# An antibody Fv at the surface of cyclopentanol dehydrogenase

The target is a bacterial cyclopentanol dehydrogenase: MGLEQDVAIAARWDEIVVEAEQRFGRLDILVNNAGVLILKPVEETTEEEWDLIFRINAKGVFLGTKAAAPALVRSGGGSIVNISSIYGIVGAPSAAAYEASKGAVRLLTKASAVDLAKYGIRVNSVHPGVIATPMTTGLLATPESTKAVLSTTILDRPGQPEEVSNVVLFLASDEASFVTGAEYVVDGGYTAQ

The starting binder is an antibody Fv: VH: QVQLVQSGAEVKKPGASVKVSCKASGYTFTYEYIHWVRQAPGQGLEWMGYIRGKDHWIKYHQNFKDRVTMTRDTSISTAYMELSRLRSDDTAVYYCARPDEETSGYAFFAYWGQGTTVTVSS VL: DIVMSQSPSSLSASVGDRVTITCKSSQSIYDYIFKKNGLAWYQQKPGKSPKLLIYWASTRASGVPDRFSGSGSGTDFTLTISSLQPEDFATYYCQQTLDGVTFGQGTKLEIK

Here is the predicted structure of the unmutated complex.
């Protein structure tokens, strides 16, 4: 609850951006990583669950992007990295609202890249597959559940958080200077087939 | 303080090229925008385009895009504007200009070079 | 290109006069990121580089005397000199920065 209200509140974002500029003197990088997962099929998802997921996973990215833009422009440009999911690209059972919200992040990334390019701001999305995190602890509790969740993952294991953060670091850096509007899949091959 | 010092006057023949330099000091050169503006004798100001830092964020005005090249050498804090296939109506004073840090990304030109006179005559 | 039209093209005035120069853009130059109009005013004296007077339509640049003021919104903008001084003899340009850069054609101010 506290996390969902923080990213869904425009005034909170303005406070965070001001604090970052005061502490560091500039803002060069925004990573939009907040997210909520609800595992329900489309016919069992309530409107309240739908609104919650979209408010956190999609609206939060929009508000963060909007609030950071002035500071990024003042810094002479920068990089926005939006954390979507492989489920913003492909479907899977029992996550309809989550998948829809991550699909929204995927396209919002491209729209933001187009709109913000004139300010020297690059905008890219990262699409993790099955990653060993607190969010997935229950899903990876048994060998049987792990095998089911991994599905078509070619590398046949969950990824580690640092394997995702390494891609985020690249996209945030000047080494990605010609990369904008891109989708960076970090999924051990899940979506390759 | 921010200073922009340009190369000296040039006399060129039609069909030649000219490369004007703009050396910056007193400011972080890596990420700021360097704009180029020219002024023909007795005429107003004409924006030519900009280049930002060492990444290749470049925009040329459509009137110059086929003939102008803007580059930077960060190691010596210098920007360059090269105009090719010169003709007599390219005779002008060429200025480099940049915004103040607070308005970076917008062309509020707080700092101007002294100008470089380019004369194109046969 | 966004066209910037200045009026008048020239004018003569006496020291102490109030002078008004107008600038009209062919479309709105409102910037949604900073929520201000992307308009600047410059002063240029013969043989010199232009000098920034006003940015964001109404914000006075550092070191500019308070007799210079800018106003307007949307497409209609005004530079006012409240009490003209001898050193104000110059050409004045407006400029938009919302979509590329365009300058007005200039207003030559001659002091009698």
């Amino acid at each position: 609850m506290g996390l969902e209200q923080d990213v869904a509140i425009a005034a909170r974002w303005d406070e965070i951006v001001v604090e970052a500029e005061q502490r560091f003197g500039r803002l060069d990088i925004l990573v939009n990583n907040a997210g909520v997962l609800i595992l329900k099929p489309v016919e069992e998802t309530t409107e309240e669950e739908w609104d919650l997921i979209f408010r956190i996973n999609a609206k939060g990215v929009f508000l963060g992007t909007k609030a950071a833009a002035p500071a990024l422009v003042r810094s002479g440009g920068g990089s926005i990295v939006n954390i979507s999911s492989i489920y913003g690209i492909v479907g899977a059972p029992s996550a309809a609202a989550y998948e829809a919200s991550k699909g929204a992040v995927r396209l919002l990334t491209k729209a933001s890249a187009v709109d913000l390019a004139k300010y020297g701001i690059r905008v890219n999305s990262v699409h993790p597959g099955v990653i060993a995190t607190p969010m997935t602890t229950g899903l990876l509790a048994t060998p049987e559940s792990t095998k089911a969740v991994l599905s078509t993952t070619i590398l046949d294991r969950p990824g580690q958080p640092e394997e995702v953060s390494n891609v985020v670091l690249f996209l945030a850096s000047d080494e990605a200077s010609f990369v904008t509007g891109a989708e960076y899949v970090v999924d051990g091959g899940y979506t390759a087939q | 303080q921010v200073q922009l010092v340009q190369s000296g006057a040039e006399v060129k023949k039609p069909g030649a090229s000219v490369k004007v330099s703009c050396k910056a000091s007193g400011y972080t050169f890596t990420y700021e925008y360097i704009h180029w503006v020219r002024q023909a004798p007795g005429q107003g100001l004409e924006w030519m385009g900009y280049i930002r830092g060492k990444d290749h964020w470049i925009k040329y005005h459509q009137n110059f895009k086929d003939r102008v090249t803007m580059t930077r050498d960060t190691s010596i804090s210098t920007a360059y504007m090269e105009l090719s296939r010169l003709r007599s109506d390219d005779t002008a004073v060429y200025y480099c200009a940049r915004p103040d840090e607070e308005t970076s990304g917008y062309a509020f030109f707080a700092y101007w070079g002294q100008g470089t006179t380019v004369t194109v005559s046969s | 290109d966004i066209v910037m039209s200045q009026s008048p093209s020239s004018l003569s005035a006496s020291v102490g006069d109030r002078v008004t120069i107008t600038c009209k853009s062919s479309q709105s130059i409102y910037d949604y990121i900073f929520k201000k109009n992307g308009l600047a005013w410059y002063q240029q004296k013969p043989g010199k580089s232009p000098k920034l007077l006003i940015y964001w339509a109404s914000t006075r640049a550092s070191g500019v005397p308070d007799r210079f003021s800018g106003s307007g919104s949307g497409t209609d903008f005004t530079l006012t000199i409240s009490s003209l001084q001898p050193e104000d003899f110059a050409t004045y340009y407006c400029q938009q920065t919302l979509d590329g850069v365009t300058f007005g054609q200039g207003t030559k101010l001659e002091i009698k």

The site comprises helical residues from Lys66 to Ser75 and from Ala117 to Tyr119, the loops and strands that follow them, and flanking residues including Glu21, Arg26, Asp174 and Ser177. Target residues carry no prefix, while H: and L: mark the binder's heavy and light chains. Numbering is sequential along each chain and follows no antibody scheme.

All structures and binding outcomes here are computational predictions, not measurements. Each round alters the parent, meaning the best design so far, and is compared with it.

## The heavy-chain loops and CDR-L1

Round 1 makes H:R52S in CDR-H2. The starting design cannot be placed reliably on the target, so the contacts of H:Arg52 are unknown. Predicted affinity falls, and the arginine stays. The variant's placement is also uncertain, but serine may lack the reach or the hydrogen-bond donors that this position needs.

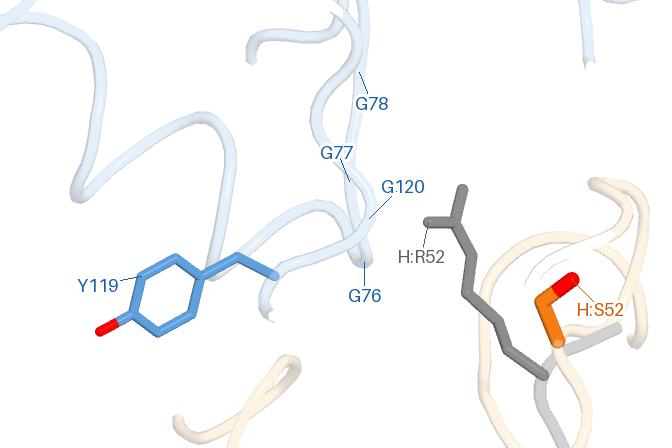
H:R52S near Gly76, Tyr119 and Gly120, with the old side chain in gray, the new one in orange and target residues in blue. In every panel, a dashed line is a polar contact in that particular model; a bond that most other predictions lack is treated as absent in the text.

Round 2 combines H:D55Y + H:Y106F, replacing a CDR-H2 carboxylate with an aromatic ring and removing a hydroxyl in CDR-H3. Neither original residue has assignable contacts. Predicted binding is reduced, and both changes are dropped. Without a dependable structure or separate variants, the loss cannot be traced to either one.

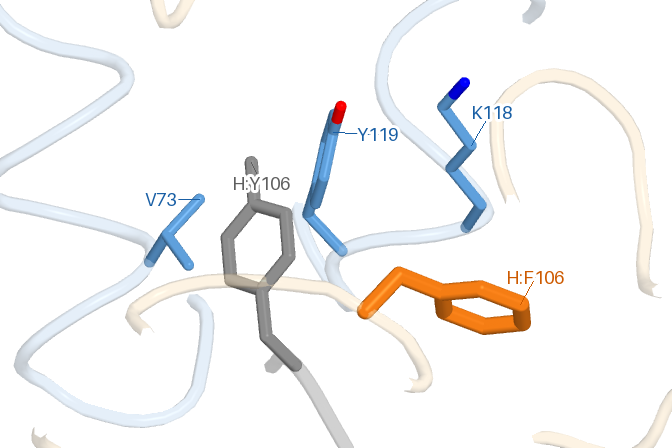
H:Y106F beside Val73, Lys118 and Tyr119.

In round 3, H:E102W puts a large indole in place of a CDR-H3 glutamate whose partners are likewise undefined. Predicted affinity falls, so the starting design remains the parent. No clear binding mode emerges to explain this, although the loop may accommodate the extra bulk poorly.

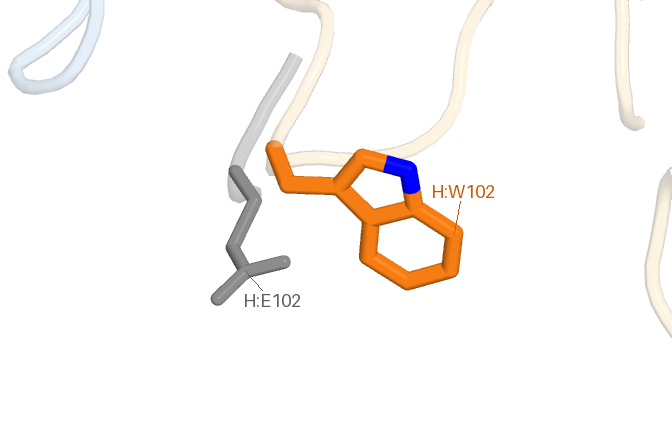
H:E102W, with no target residue close enough to be drawn.

Round 4 pairs H:Y31R + L:I33A, adding a positive charge to CDR-H1 and trimming a hydrophobic side chain in CDR-L1, again at positions with unknown contacts. The pair reduces predicted binding and is discarded. The complex remains ill defined, and either the new charge or the loss of nonpolar surface could be responsible.

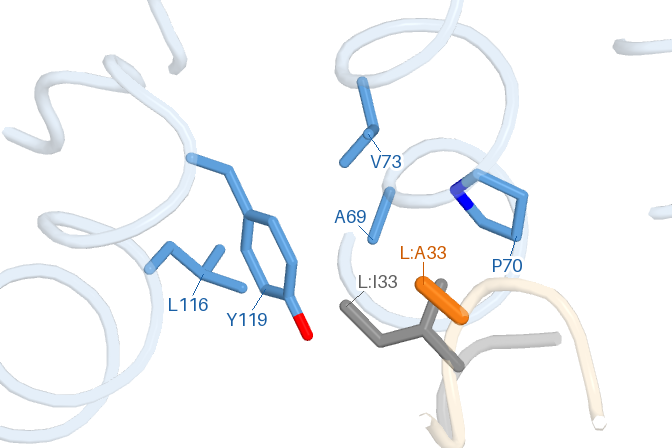
L:I33A near Ala69, Pro70, Val73 and Tyr119.

## CDR-H3 and its neighbouring loops

Round 5 reverses a charge in CDR-H3 with H:E101R, where the glutamate has no established partner. Predicted affinity rises, and the variant becomes the parent. The Fv now takes up a well-defined position, with H:Arg101 close to the target's Arg26. Two neighbouring positive charges do not explain a gain, so the benefit may come from arginine's length and its capacity to donate hydrogen bonds.

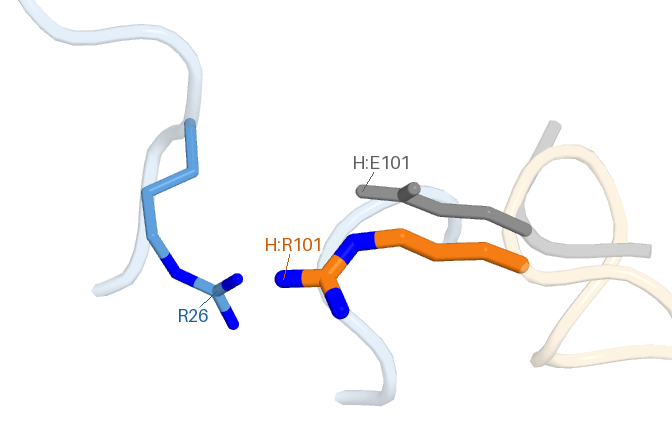
H:E101R next to Arg26.

Round 6 tests H:Y106W, enlarging a CDR-H3 ring that rests against Val73 and Tyr119. Predicted binding is reduced, and the parent keeps its tyrosine. The tryptophan variant can no longer be positioned with confidence, which suggests that a rigid double ring fits poorly against these two residues.

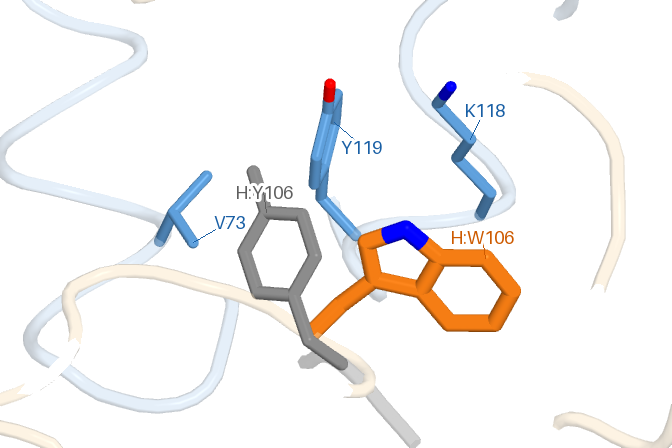
H:Y106W alongside Val73, Lys118 and Tyr119.

In round 7, L:F34Y adds a hydroxyl to the CDR-L1 phenylalanine that lies against Pro70, Val73 and Arg74. Predicted affinity falls sharply, and the change is rejected. No trustworthy geometry is available for the variant. A plausible cause is the cost of bringing a polar group onto the nonpolar surface of proline and valine.

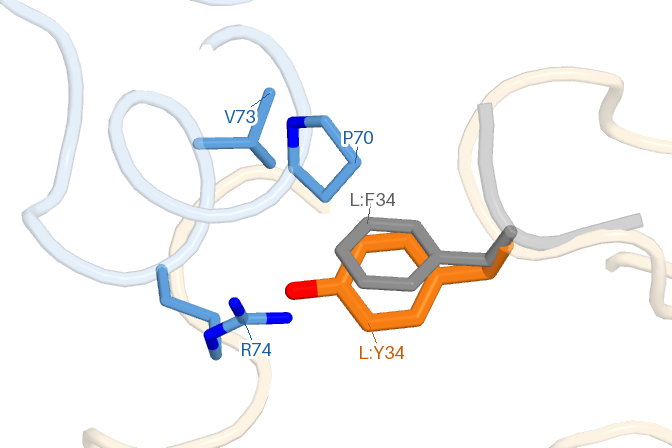
L:F34Y with Pro70, Val73 and Arg74.

Round 8 introduces H:E102T, exchanging a CDR-H3 glutamate that only grazes Arg74 for a shorter, neutral residue. Predicted binding is improved, and the threonine is carried forward. Its contact with Arg74 is just as marginal, so the contacts do not account for the result. Taken with the tryptophan of round 3, it may reflect a preference for a compact side chain in this part of the loop.

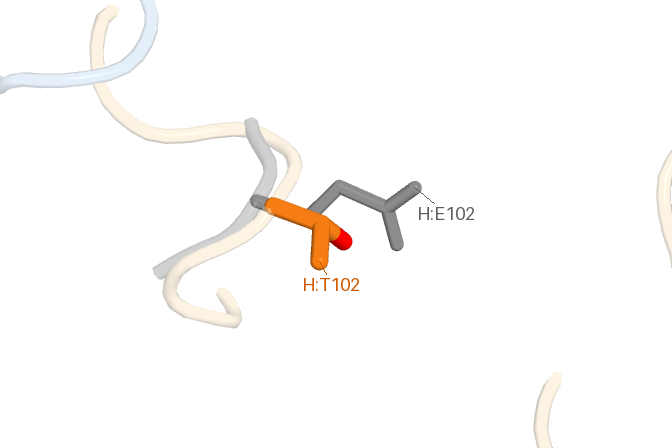
H:E102T, with no target residue within drawing range.

Round 9 installs two aspartates through H:Y31D + H:T102D. In the parent, H:Tyr31 of CDR-H1 leans on Arg26, and H:Thr102 just brushes Arg74. Predicted binding is essentially unchanged, and the parent stands. H:Asp31 forms a salt bridge with Arg26, while H:Asp102 remains at the fringe of Arg74. The ion pair may be worth about as much as the aromatic contact it replaces, although opposing effects of the two changes could also cancel.

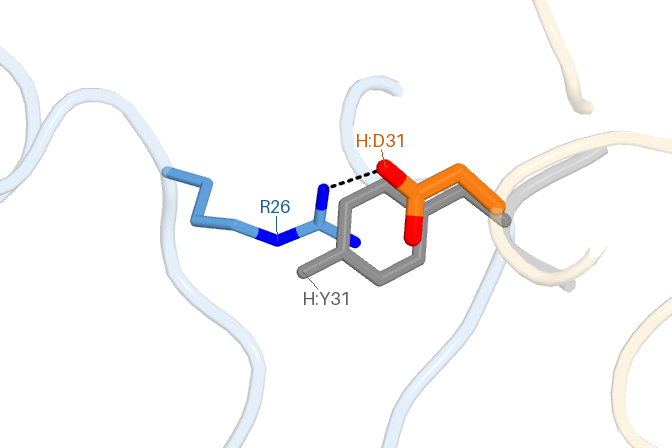
H:Y31D facing Arg26.

## CDR-L1, CDR-H2 and CDR-H1

Round 10 makes L:I33L in CDR-L1, where isoleucine sits against Ala69, Pro70 and Tyr119. Predicted affinity rises, and leucine enters the parent. It touches the same residues, but elsewhere H:Asp55 now meets Ser177 and H:Ser104 gains a hydrogen bond to the Arg74 backbone. The two side chains are isomers that differ in where they branch, so the likely explanation is a better shape match that lets the whole Fv settle slightly differently.

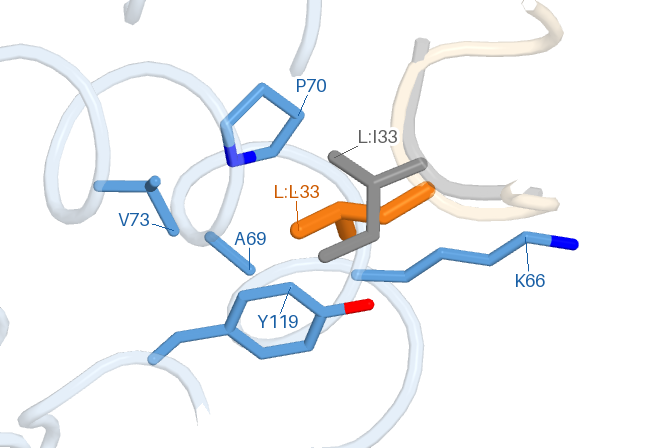
L:I33L among Lys66, Ala69, Pro70, Val73 and Tyr119.

Round 11 turns to CDR-H2 with H:W57Y. The tryptophan spans Ala117, Gly120 and Arg122. Predicted binding is greatly reduced, and tryptophan is retained. Tyrosine keeps the Gly120 contact and hydrogen-bonds to the Ala117 backbone, but it loses the packing against Ala117 and Arg122, and the bond from H:Ser104 to Arg74 disappears. The broad face of the indole appears to matter more here than an added polar contact.

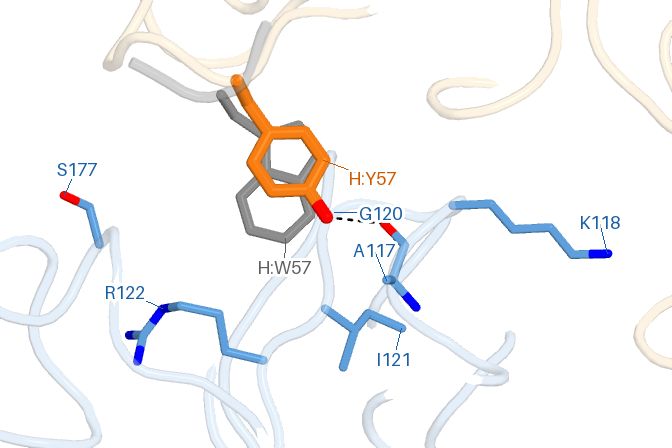
H:W57Y near Ala117, Gly120, Arg122 and Ser177.

In round 12, H:E32Y replaces a CDR-H1 glutamate that makes no persistent contact with the target. Predicted affinity stays about level, and the change is not adopted. The tyrosine finds no lasting partner either, consistent with a position outside the contact surface.

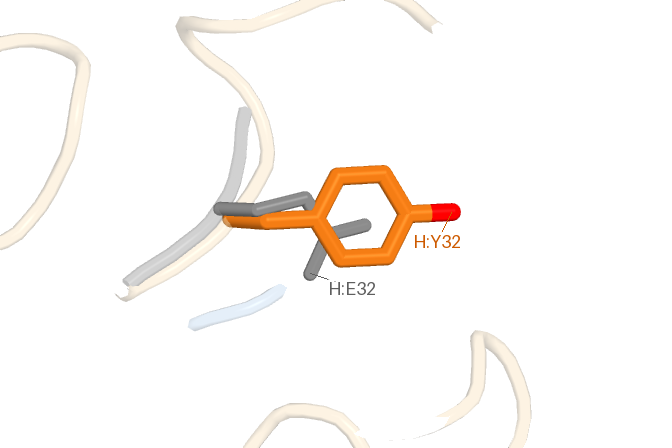
H:E32Y, with no target residue near enough to show.

## The Val73 and Tyr119 patch and the periphery

Round 13 joins H:Y106R + L:L98E. H:Tyr106 lies against Val73 and Tyr119 and hydrogen-bonds to the latter, while L:Leu98 in CDR-L3 makes only glancing contact with Lys118. Predicted binding is improved, and both changes pass into the parent.

H:Arg106 preserves the packing without the hydrogen bond, and L:Glu98 still scarcely reaches Lys118. Elsewhere, H:Arg101 closes against Arg26, L:Asp31 comes to rest on Tyr119, and H:Ser104 now bonds to the Arg74 backbone through its own backbone instead of its side chain. Arginine's flexible stem may fit where the rigid tryptophan of round 6 does not, and glutamate may suit the nearby lysine's charge, but neither change can be credited alone.

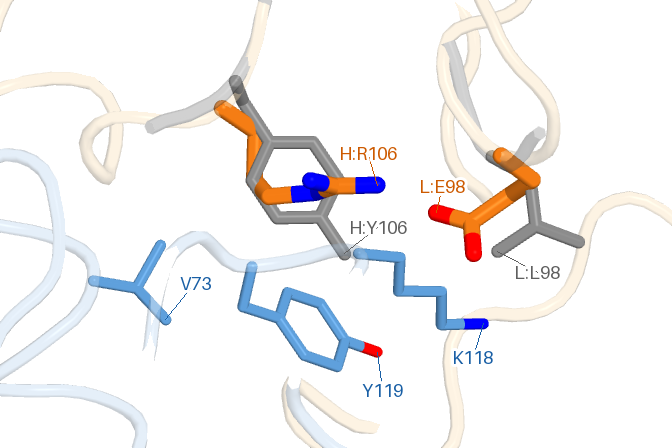
H:Y106R + L:L98E around Val73, Lys118 and Tyr119.

Round 14 applies L:F34Y to this parent, in which the phenylalanine covers Pro70 and Val73. Predicted affinity falls steeply, and phenylalanine stays. The tyrosine keeps both contacts and adds a hydrogen bond to the Pro70 backbone, and L:Leu33 gains contact with Val73. However, H:Arg101 loses its packing against Arg26 and a hydrogen bond to the Gly25 backbone, and H:Ser104 loses its backbone bond with Arg74. Accommodating the hydroxyl probably shifts the Fv at the expense of CDR-H3, which would also fit round 7.

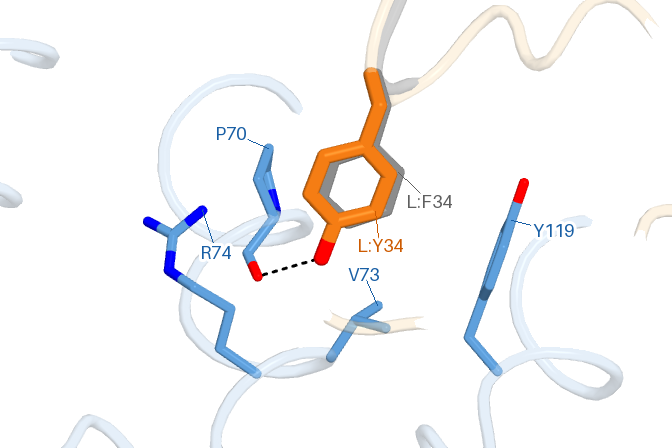
L:F34Y beside Pro70, Val73, Arg74 and Tyr119.

Round 15 revisits H:E32Y, with the CDR-H1 glutamate still lacking a stable target contact. Predicted affinity rises, and the change is kept. The tyrosine makes no regular contact of its own, and the backbone bond between H:Ser104 and Arg74 is lost, so the contacts leave the gain unexplained. The contrast with round 12 suggests an indirect effect that depends on the changes of round 13.

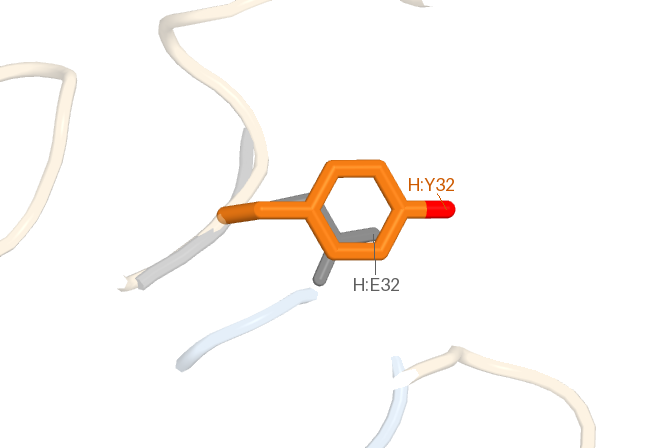
H:E32Y, with no target residue close enough to appear.

## The interface as a whole

The design from round 15 is the best overall, with predicted binding far better than that of the start. It carries H:E32Y + H:E101R + H:E102T + H:Y106R + L:I33L + L:L98E.

Its sequence is: VH: QVQLVQSGAEVKKPGASVKVSCKASGYTFTYYYIHWVRQAPGQGLEWMGYIRGKDHWIKYHQNFKDRVTMTRDTSISTAYMELSRLRSDDTAVYYCARPDRTTSGRAFFAYWGQGTTVTVSS VL: DIVMSQSPSSLSASVGDRVTITCKSSQSIYDYLFKKNGLAWYQQKPGKSPKLLIYWASTRASGVPDRFSGSGSGTDFTLTISSLQPEDFATYYCQQTEDGVTFGQGTKLEIK

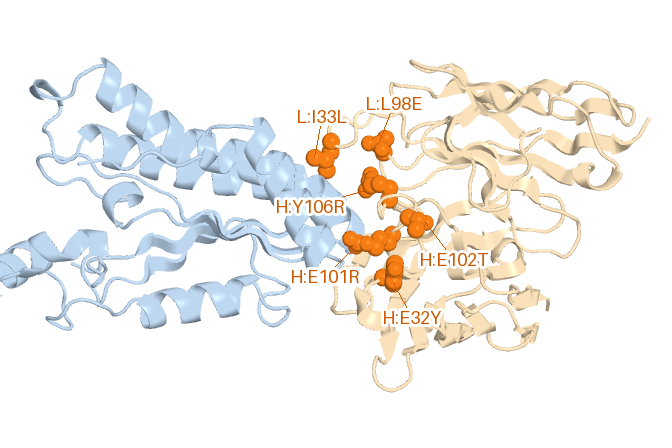
The final complex, with the target in pale blue, the binder in pale orange and the side chains that differ from the start as orange spheres.

The predictions favor close nonpolar packing over Ala69, Pro70, Val73 and Tyr119. L:Leu33, L:Phe34 and H:Arg106 supply it, although the arginine is tested only together with L:Glu98. L:Asp31 adds packing and a hydrogen bond at Tyr119. Broad aromatic side chains serve at the flanks, with H:Trp57 across Ala117, Gly120 and Arg122, and H:Tyr31 against Arg26, where aspartate may be an alternative.

They also favor long, basic side chains that reach backbone carbonyls and acidic groups. In the final model, H:Arg101 forms a salt bridge with Glu21 and hydrogen bonds to Ser75 and the backbones of Gly25 and Arg74, which probably outweigh its closeness to the positive charges of Arg26 and Arg74. H:Arg52 bonds to the backbones of Gly76 and Gly120, and H:Lys54 pairs with Asp174. At the periphery, the compact H:Thr102 and, in this background, H:Tyr32 are preferred for reasons that direct contacts do not reveal.

The changes most clearly to avoid are a hydroxyl on L:Phe34 and a smaller ring in place of H:Trp57, followed by serine at heavy position 52 and tryptophan at heavy positions 102 or 106. Against this target, a new hydrogen bond is not predicted to help when it comes at the cost of packing or of contacts elsewhere in the interface.